Nanobody substitutions against a PilZ domain protein

The target is a PilZ domain-containing protein from Nitrospirota: MEGRKHTRFAVQLPVSFSGDQLSDGGTILNVSAEGCAITSDTVVGVAVYLQLTMQLREREEPVQVDLAAVRWVSKSRFGVEFIKIRPEEGERLKKFVKVLESTT

The starting binder is a nanobody, numbered sequentially rather than by an antibody scheme: QVQLVESGGGLVQAGGSLRLSCAASGSIGTLLLAGWYRQAPGKQRELVATINSIGIIDYADSVKGRFTISRDNAKNTVYLQMNSLKPEDTAVYYCRHVVWSGGRNPAYWGQGTQVTVSS

Predicted complex (target, then binder):
């Protein structure tokens, strides 16, 4: 069990994920530049690797995370760490998180 | 409300092919994921194939190389091309869409279409 060192911002945003012979949609419940928490009807396992497609802004292309590791699972929720993300996608994610930091 | 209508099922001999279609109608939010699932008698429903909003595809190991999922955004239709069919592919095939609407991600299911593969 680890503590997060970066602020997570509460959100309610769409995501789809696939990997380890499973695929579903879900809701992002919080997000930072380094990871997110997701709720879904599909149960995932700890240490499973997933691709994520995150619709962070309604009228923009989704942000793709090429590799995310499931770090914890609790009931219908799981948390992931972003392991591989293309630089352009990573910059889009960072900009979104900064908007959340400044919007209060 | 989203309504899903499957078509293309039927009876086919082993080694044959079928193409399933899933047409979506009604008020549609943003499509996050479309997929095909199947349920054989006495078994649990299982994932067959999915395709997401940007075209990322996932297949069950049992169908890789034989089945192909695709979508036609202009027709709001998702397809499953099933080749080299085996008797163990016999099942009711269901279309499923996960959409995003009003801050929620509901899933919708079609009524199912029977696929029967005879030896």
């Amino acid at each position: 069990m680890e503590g997060r060192k970066h602020t997570r911002f509460a959100v309610q945003l769409p995501v789809s994920f696939s990997g380890d012979q499973l695929s579903d949609g879900g809701t992002i419940l919080n997000v930072s530049a380094e990871g997110c928490a997701i709720t879904s009807d599909t149960v995932v396992g700890v240490a499973v690797y997933l691709q994520l497609t995150m619709q962070l802004r309604e009228r923009e292309e989704p942000v793709q995370v090429d590799l995310a590791a499931v770090r914890w699972v609790s009931k219908s929720r799981f948390g992931v760490e972003f392991i591989k993300i293309r630089p352009e996608e990573g910059e889009r994610l960072k900009k979104f998180v900064k908007v959340l930091e400044s919007t209060t | 409300q989203v309504q899903l209508v499957e078509s293309g099922g039927g009876l086919v001999q082993a080694g044959g092919s079928l193409r399933l279609s899933c047409a979506a109608s009604g008020s549609i939010g943003t499509l996050l994921l479309a997929g095909w699932y199947r349920q054989a008698p006495g078994k649990q429903r299982e994932l067959v194939a999915t395709i997401n909003s940007i075209g990322i595809i996932d297949y069950a190991d049992s169908v890789k190389g034989r089945f192909t999922i695709s979508r036609d955004n202009a027709k709001n239709t998702v397809y499953l091309q099933m080749n080299s069919l085996k008797p163990e592919d016999t099942a009711v095939y269901y279309c499923r869409h996960v959409v995003w609407s009003g801050g929620r991600n509901p899933a919708y299911w079609g009524q199912g279409t029977q696929v029967t593969v005879s030896s």

None of these binders has been made or tested; all structures and binding effects are predictions.

In round 1, binder I54 in CDR2 rests against target T53 and P62, while binder N105 in CDR3 touches target G26 and hydrogen-bonds to T27. How would I54V/N105R change engagement with the target?

Prediction: It strengthens engagement, and this becomes the working design. Valine keeps the same partners. Arginine preserves asparagine's contacts, reaches target T39 and S40, and forms a salt bridge with D41. That wider reach plausibly helps, though the substitutions arrive together.

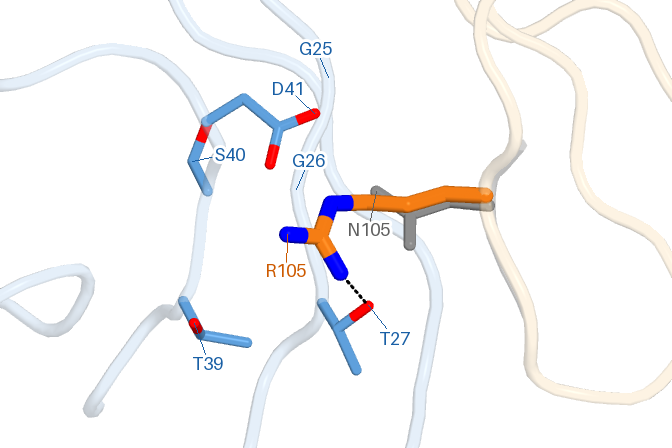
N105R, with the old side chain gray and the new one orange, beside target G26, T27, T39, S40 and D41 in blue. The close-ups each come from a single predicted structure, whose polar contacts are dashed; the text counts only contacts that most of the models share.

In CDR2, binder T50 hydrogen-bonds to target S23, and binder N52 to target S16 and T53. What verdict would you give T50H/N52Y in round 2?

Prediction: Unfavourable; binding drops sharply. No reliable bound arrangement emerges. Two rings may be too bulky where short polar side chains meet the target's strands.

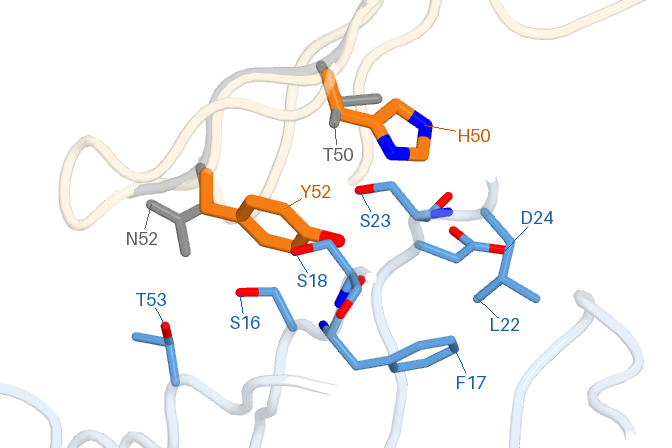
T50H/N52Y laid onto the earlier pose, near target S16, S23 and T53.

Binder S53 grazes target T53 and P62, and binder G103 makes a backbone hydrogen bond to target Q12. What is your call on S53G/G103N in round 3: keep, cut or indifferent?

Prediction: Cut; binding is much worse. G53 has no lasting contact and N103 only brushes target Q12, although binder L32 and L33 gain packing. These small contact changes do not explain so large a loss.

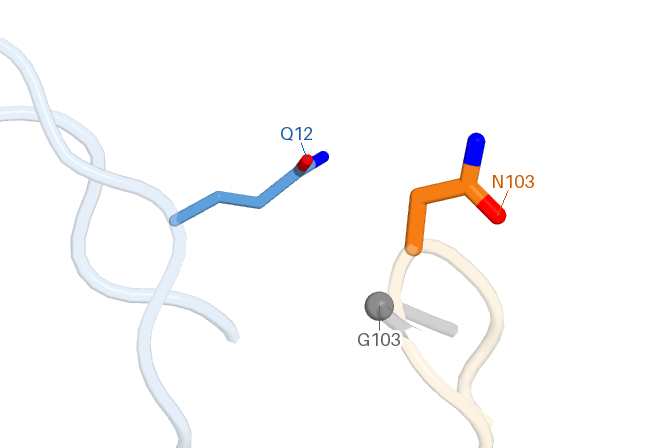
G103N beside target Q12.

Binder W100 in CDR3 lies across target Q12, L13, P14 and T27, while binder R105 bonds to target T27 and D41. Is round 4's W100F/R105P affinity-enhancing, affinity-reducing or neutral?

Prediction: Strongly affinity-reducing. The binder shifts, with phenylalanine on target T27 and T39 and proline on G26, and contacts with target S18, Q21 and T53 disappear. A smaller ring and the loss of arginine's bonds probably unseat CDR3.

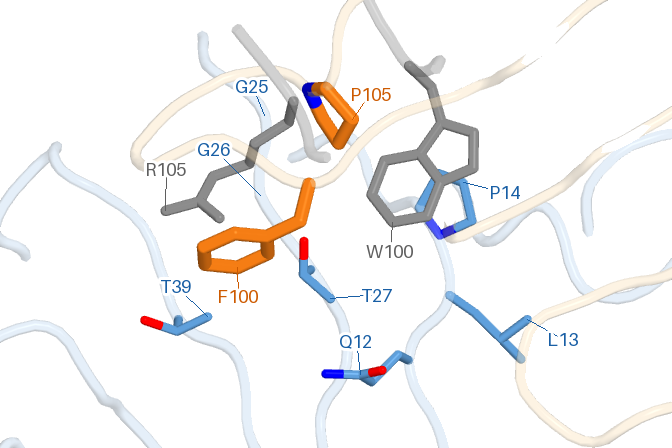
W100F/R105P near target Q12, P14, G26, T27 and T39.

Binder L32 in CDR1 sits against target P14, and binder V54 against target T53 and P62. Could you tell me whether L32N/V54Q, in round 5, tends to improve or spoil binding?

Prediction: It tends to spoil it badly, leaving the binder's placement uncertain. Polar amides are probably poor replacements for hydrocarbon against the target's proline rings.

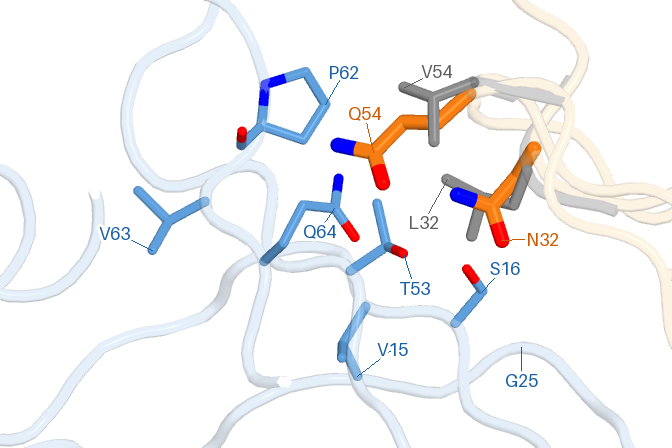
L32N/V54Q overlaid on the earlier pose, near target S16, G25, T53 and P62.

Binder L33 touches target D24, binder R96 forms a salt bridge with that aspartate, and binder T50 bonds to target S23. How would L33K/T50Y/R96Y change engagement in round 6?

Prediction: It weakens engagement greatly, and no dependable complex forms. Tyrosine at 96 cannot supply the positive charge, and tyrosine at 50 may crowd the interface.

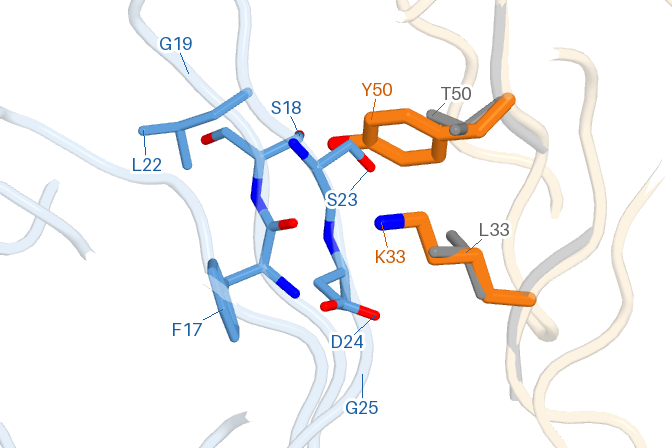
L33K and T50Y on the earlier pose, near target L22, S23 and D24.

Round 7 returns to binder N52, bonded to target S16 and T53, and binder G103, bonded to target Q12. What is the verdict on N52F/G103N?

Prediction: Unfavourable; binding falls steeply, with no settled pose. Phenylalanine cannot make asparagine's side-chain hydrogen bonds, but G103N also features in the round 3 loss, so either could be responsible.

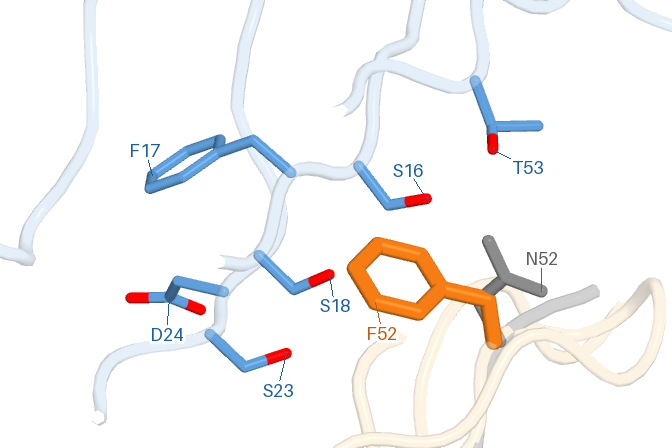
N52F placed on the earlier pose, near target S16, S18 and T53.

Binder T50 hydrogen-bonds to target S23, and binder R105 pairs with target D41. Would you keep, cut or be indifferent to T50A/R105N in round 8?

Prediction: Cut; binding worsens greatly and the pose is unresolved. The starting design docks with N105, which casts suspicion on losing threonine's hydroxyl as well as arginine's reach.

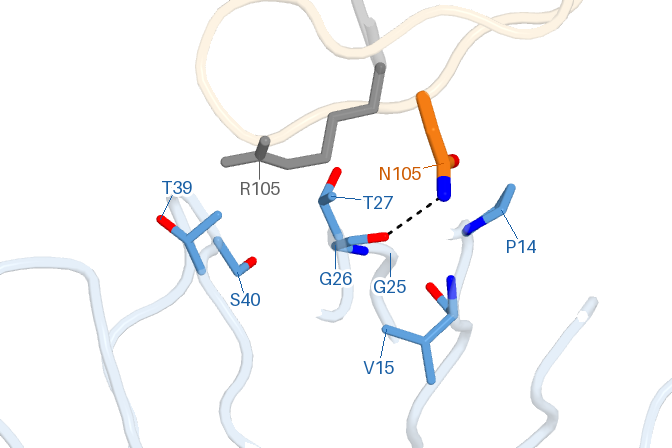
R105N near target G26, T27, T39 and S40.

Binder V54 contacts target T53 and P62, whereas binder G102 has no consistent partner. How would you classify the affinity effect of V54I/G102R in round 9?

Prediction: Neutral, so the working design stays. Isoleucine touches the same two residues, and arginine finds no steady contact. Either branched side chain seems to suit position 54, suggesting that N105R drives the gain in round 1.

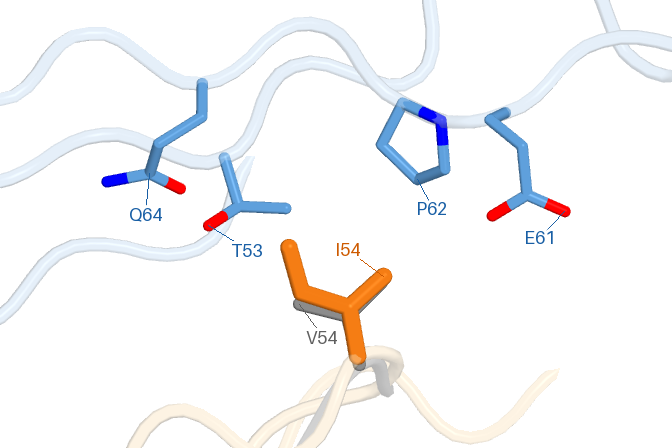
V54I beside target T53, E61, P62 and Q64.

Binder R96 pairs with target D24, and binder W100 covers target Q12 to P14 and T27. Does round 10's R96F/W100Y tend to improve or spoil binding?

Prediction: It spoils it severely, and the binder has no clear placement. Removing the salt bridge while shrinking the aromatic surface may weaken two anchors at once.

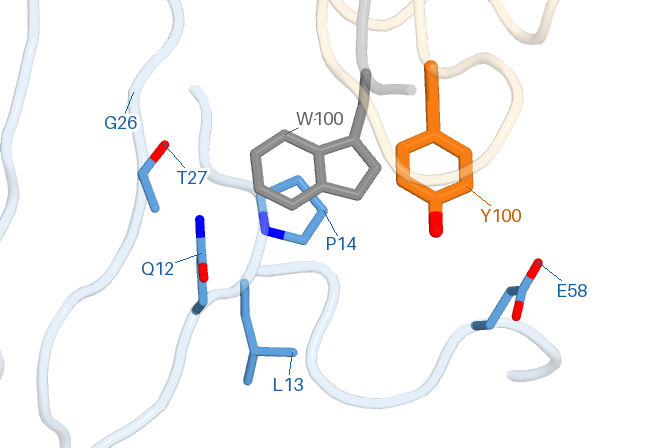
W100Y superimposed on the earlier pose, near target Q12, L13, P14 and T27.

Binder S53 skims target T53 and P62, binder I56 skims target Q51, T53 and Q64, and binder R105 bonds to target T27 and D41. How would S53I/I56P/R105K affect engagement in round 11?

Prediction: It weakens engagement greatly, with no trustworthy pose. Proline may distort CDR2, and lysine keeps arginine's charge without its broad hydrogen-bonding group, but the three effects cannot be separated.

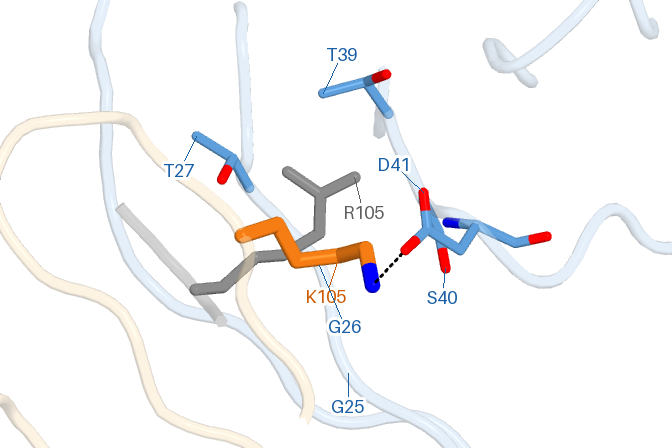
R105K near target G26, T27 and D41.

Binder T50 both touches and hydrogen-bonds to target S23, while binder D58 leans on target S18. What verdict does T50N/D58G earn in round 12?

Prediction: Unfavourable; binding goes far down. Asparagine bonds to the backbone of target S23 but lacks threonine's packing, glycine makes no stable contact, and binder R105 leaves target T39. A replacement hydrogen bond apparently cannot make up for the looser fit.

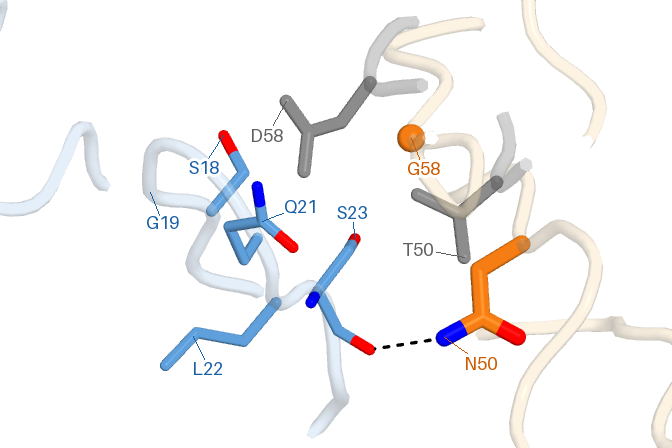
T50N/D58G near target S18, Q21, L22 and S23.

Binder L32 and W100 both rest on target P14, and binder I56 lightly meets target Q51, T53 and Q64. Keep, cut or indifferent for round 13's L32V/I56V/W100Y?

Prediction: Cut; binding is far worse, and no convincing complex results. All three side chains shrink, and reduced coverage of target P14 is a plausible cause.

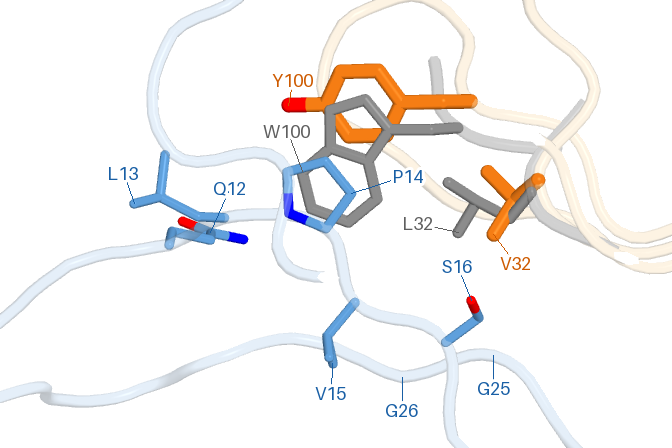
L32V and W100Y on the earlier pose, around target Q12, L13 and P14.

Binder L33 lies against target D24, and binder I56 is just within reach of target Q51, T53 and Q64. In round 14, is L33M/I56R affinity-enhancing, affinity-reducing or neutral?

Prediction: Affinity-enhancing, and both substitutions join the working design. Methionine stays on target D24, while arginine hydrogen-bonds to target Q51 and Q64. Binder D58 trades packing for a hydrogen bond to target S18, and binder R96 adds a salt bridge to target D41, though binder R105 loses target T39. The richer polar network probably helps, but neither substitution can take sole credit.

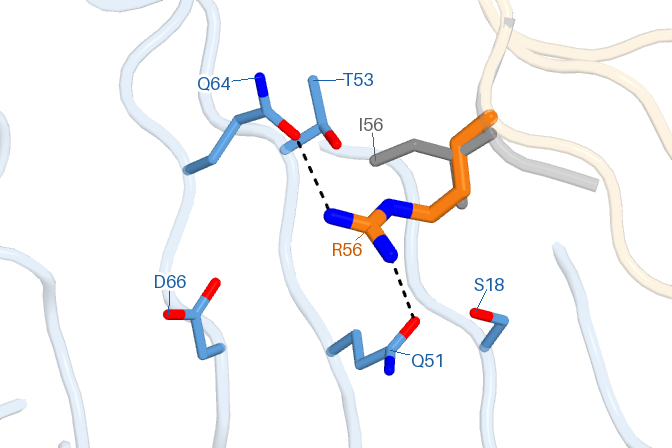
I56R near target Q51, T53, Q64 and D66.

Binder R96 now bridges to target D24 and D41, and binder V98 grazes target D24 and G25. Would you expect R96Y/V98Y to improve or spoil binding in round 15?

Prediction: It spoils it badly. Y96 hydrogen-bonds to target D24, and Y98 lies over target G25 and G26, bonding to the latter's backbone. These gains seem too small to offset losing both salt bridges and binder G103's bond to target Q12.

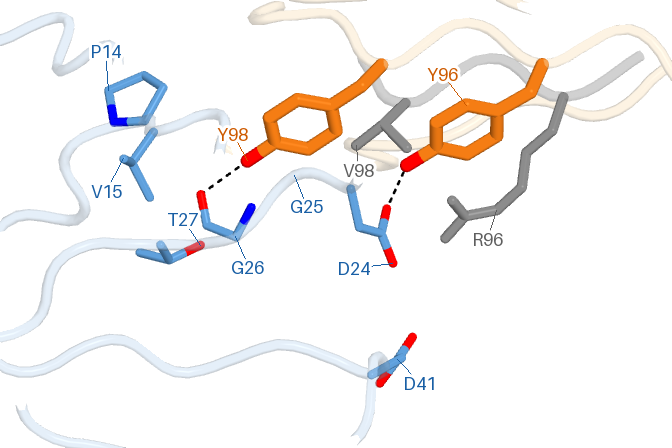
R96Y/V98Y near target D24, G25, G26 and D41.

Binder L32 contacts target P14, binder S53 brushes target T53 and P62, and binder R56 bonds to target Q51 and Q64. How would L32P/S53R/R56L change engagement in round 16?

Prediction: It weakens engagement sharply, leaving the pose in doubt. Proline may bend CDR1, and arginine may not fit at 53. Leucine also gives up position 56's hydrogen bonds, at an unknown cost.

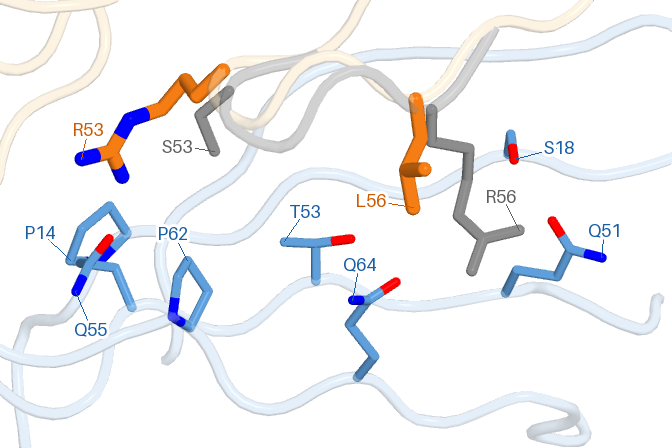
S53R and R56L on the earlier pose, near target Q51, T53, P62 and Q64.

Binder S53 makes only glancing contact with target T53 and P62, while binder W100 spans target Q12 to P14 and T27. What is your verdict on S53W/W100L in round 17?

Prediction: Unfavourable; binding drops greatly, without a reliable pose. Leucine probably cannot cover the surface that tryptophan does, and a bulky ring at 53 may add crowding.

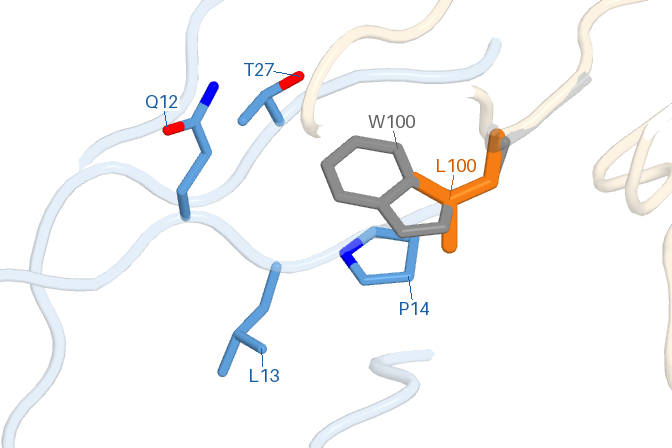
W100L overlaid on the earlier pose, beside target Q12, L13, P14 and T27.

Binder R56 hydrogen-bonds to target Q51 and Q64, binder D58 does so to target S18, and binder P106 has no steady partner. What is the call on R56I/D58V/P106R in round 18?

Prediction: Keep; binding improves, and all three enter the working design. Valine nestles against target S18, Q21 and S23, while I56 makes only faint contact and R106 none that lasts. Binder L32 and V98 gain target G25. Binder R105 adds a salt bridge to target D24 but loses its bond to T27, and binder G103's bond to target Q12 also goes. Better packing at 58 and a more positive binder facing acidic residues may outweigh the lost hydrogen bonds.

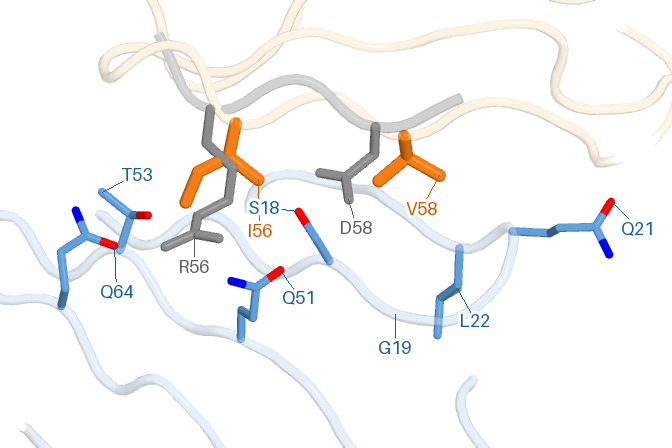
R56I and D58V near target S18, Q21, Q51 and Q64.

Binder R96 and R105 each form salt bridges with target D24 and D41. How would you classify the affinity effect of R96K/R105H in round 19?

Prediction: Neutral, and the working design is unchanged. Lysine retains the bridge to target D24 only, while histidine touches target G26 and T39 and hydrogen-bonds to T27. Those new bonds may compensate for the lost charge pairs.

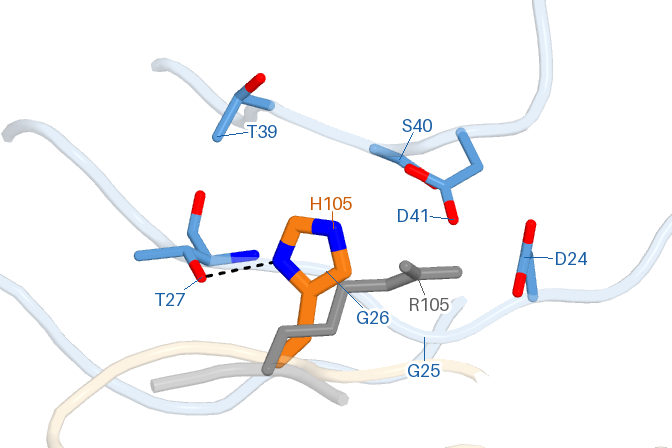
R105H near target D24, G26, T27, T39 and D41.

The best design comes from round 18, carries L33M/I54V/D58V/N105R/P106R, and is predicted to bind far better than the start, with a confidently modelled interface: QVQLVESGGGLVQAGGSLRLSCAASGSIGTLLMAGWYRQAPGKQRELVATINSVGIIVYADSVKGRFTISRDNAKNTVYLQMNSLKPEDTAVYYCRHVVWSGGRRRAYWGQGTQVTVSS

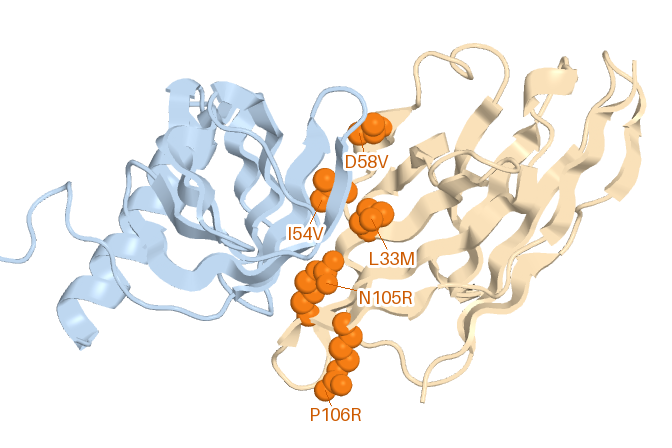
The final complex, with the target pale blue, the binder pale orange and side chains that differ from the start as orange spheres.

What does this target want from a binder? The predictions favour a positive side chain at binder 96 facing target D24, and a long polar one at binder 105 reaching along target G26. Arginine serves at both, although lysine at 96 with histidine at 105 does about as well. They also favour binder W100 and L32 covering target P14, and small hydrogen-bonding residues, binder T50 and N52, facing target S23, S16 and T53.

Around this core, the favoured binders carry methionine at 33, valine or isoleucine at 54, and valine at 58, while 56 accepts isoleucine or arginine. Binder framework residues L47 and D61 contact target Q21 to S23 but are never varied.

The predictions argue against rings at binder 50, 52 or 96, smaller residues at 32 or 100, and proline at 32, 56 or 105. Every variant altering binder S53 or G103 also fares poorly. Because substitutions always come in groups, each of these preferences remains an inference.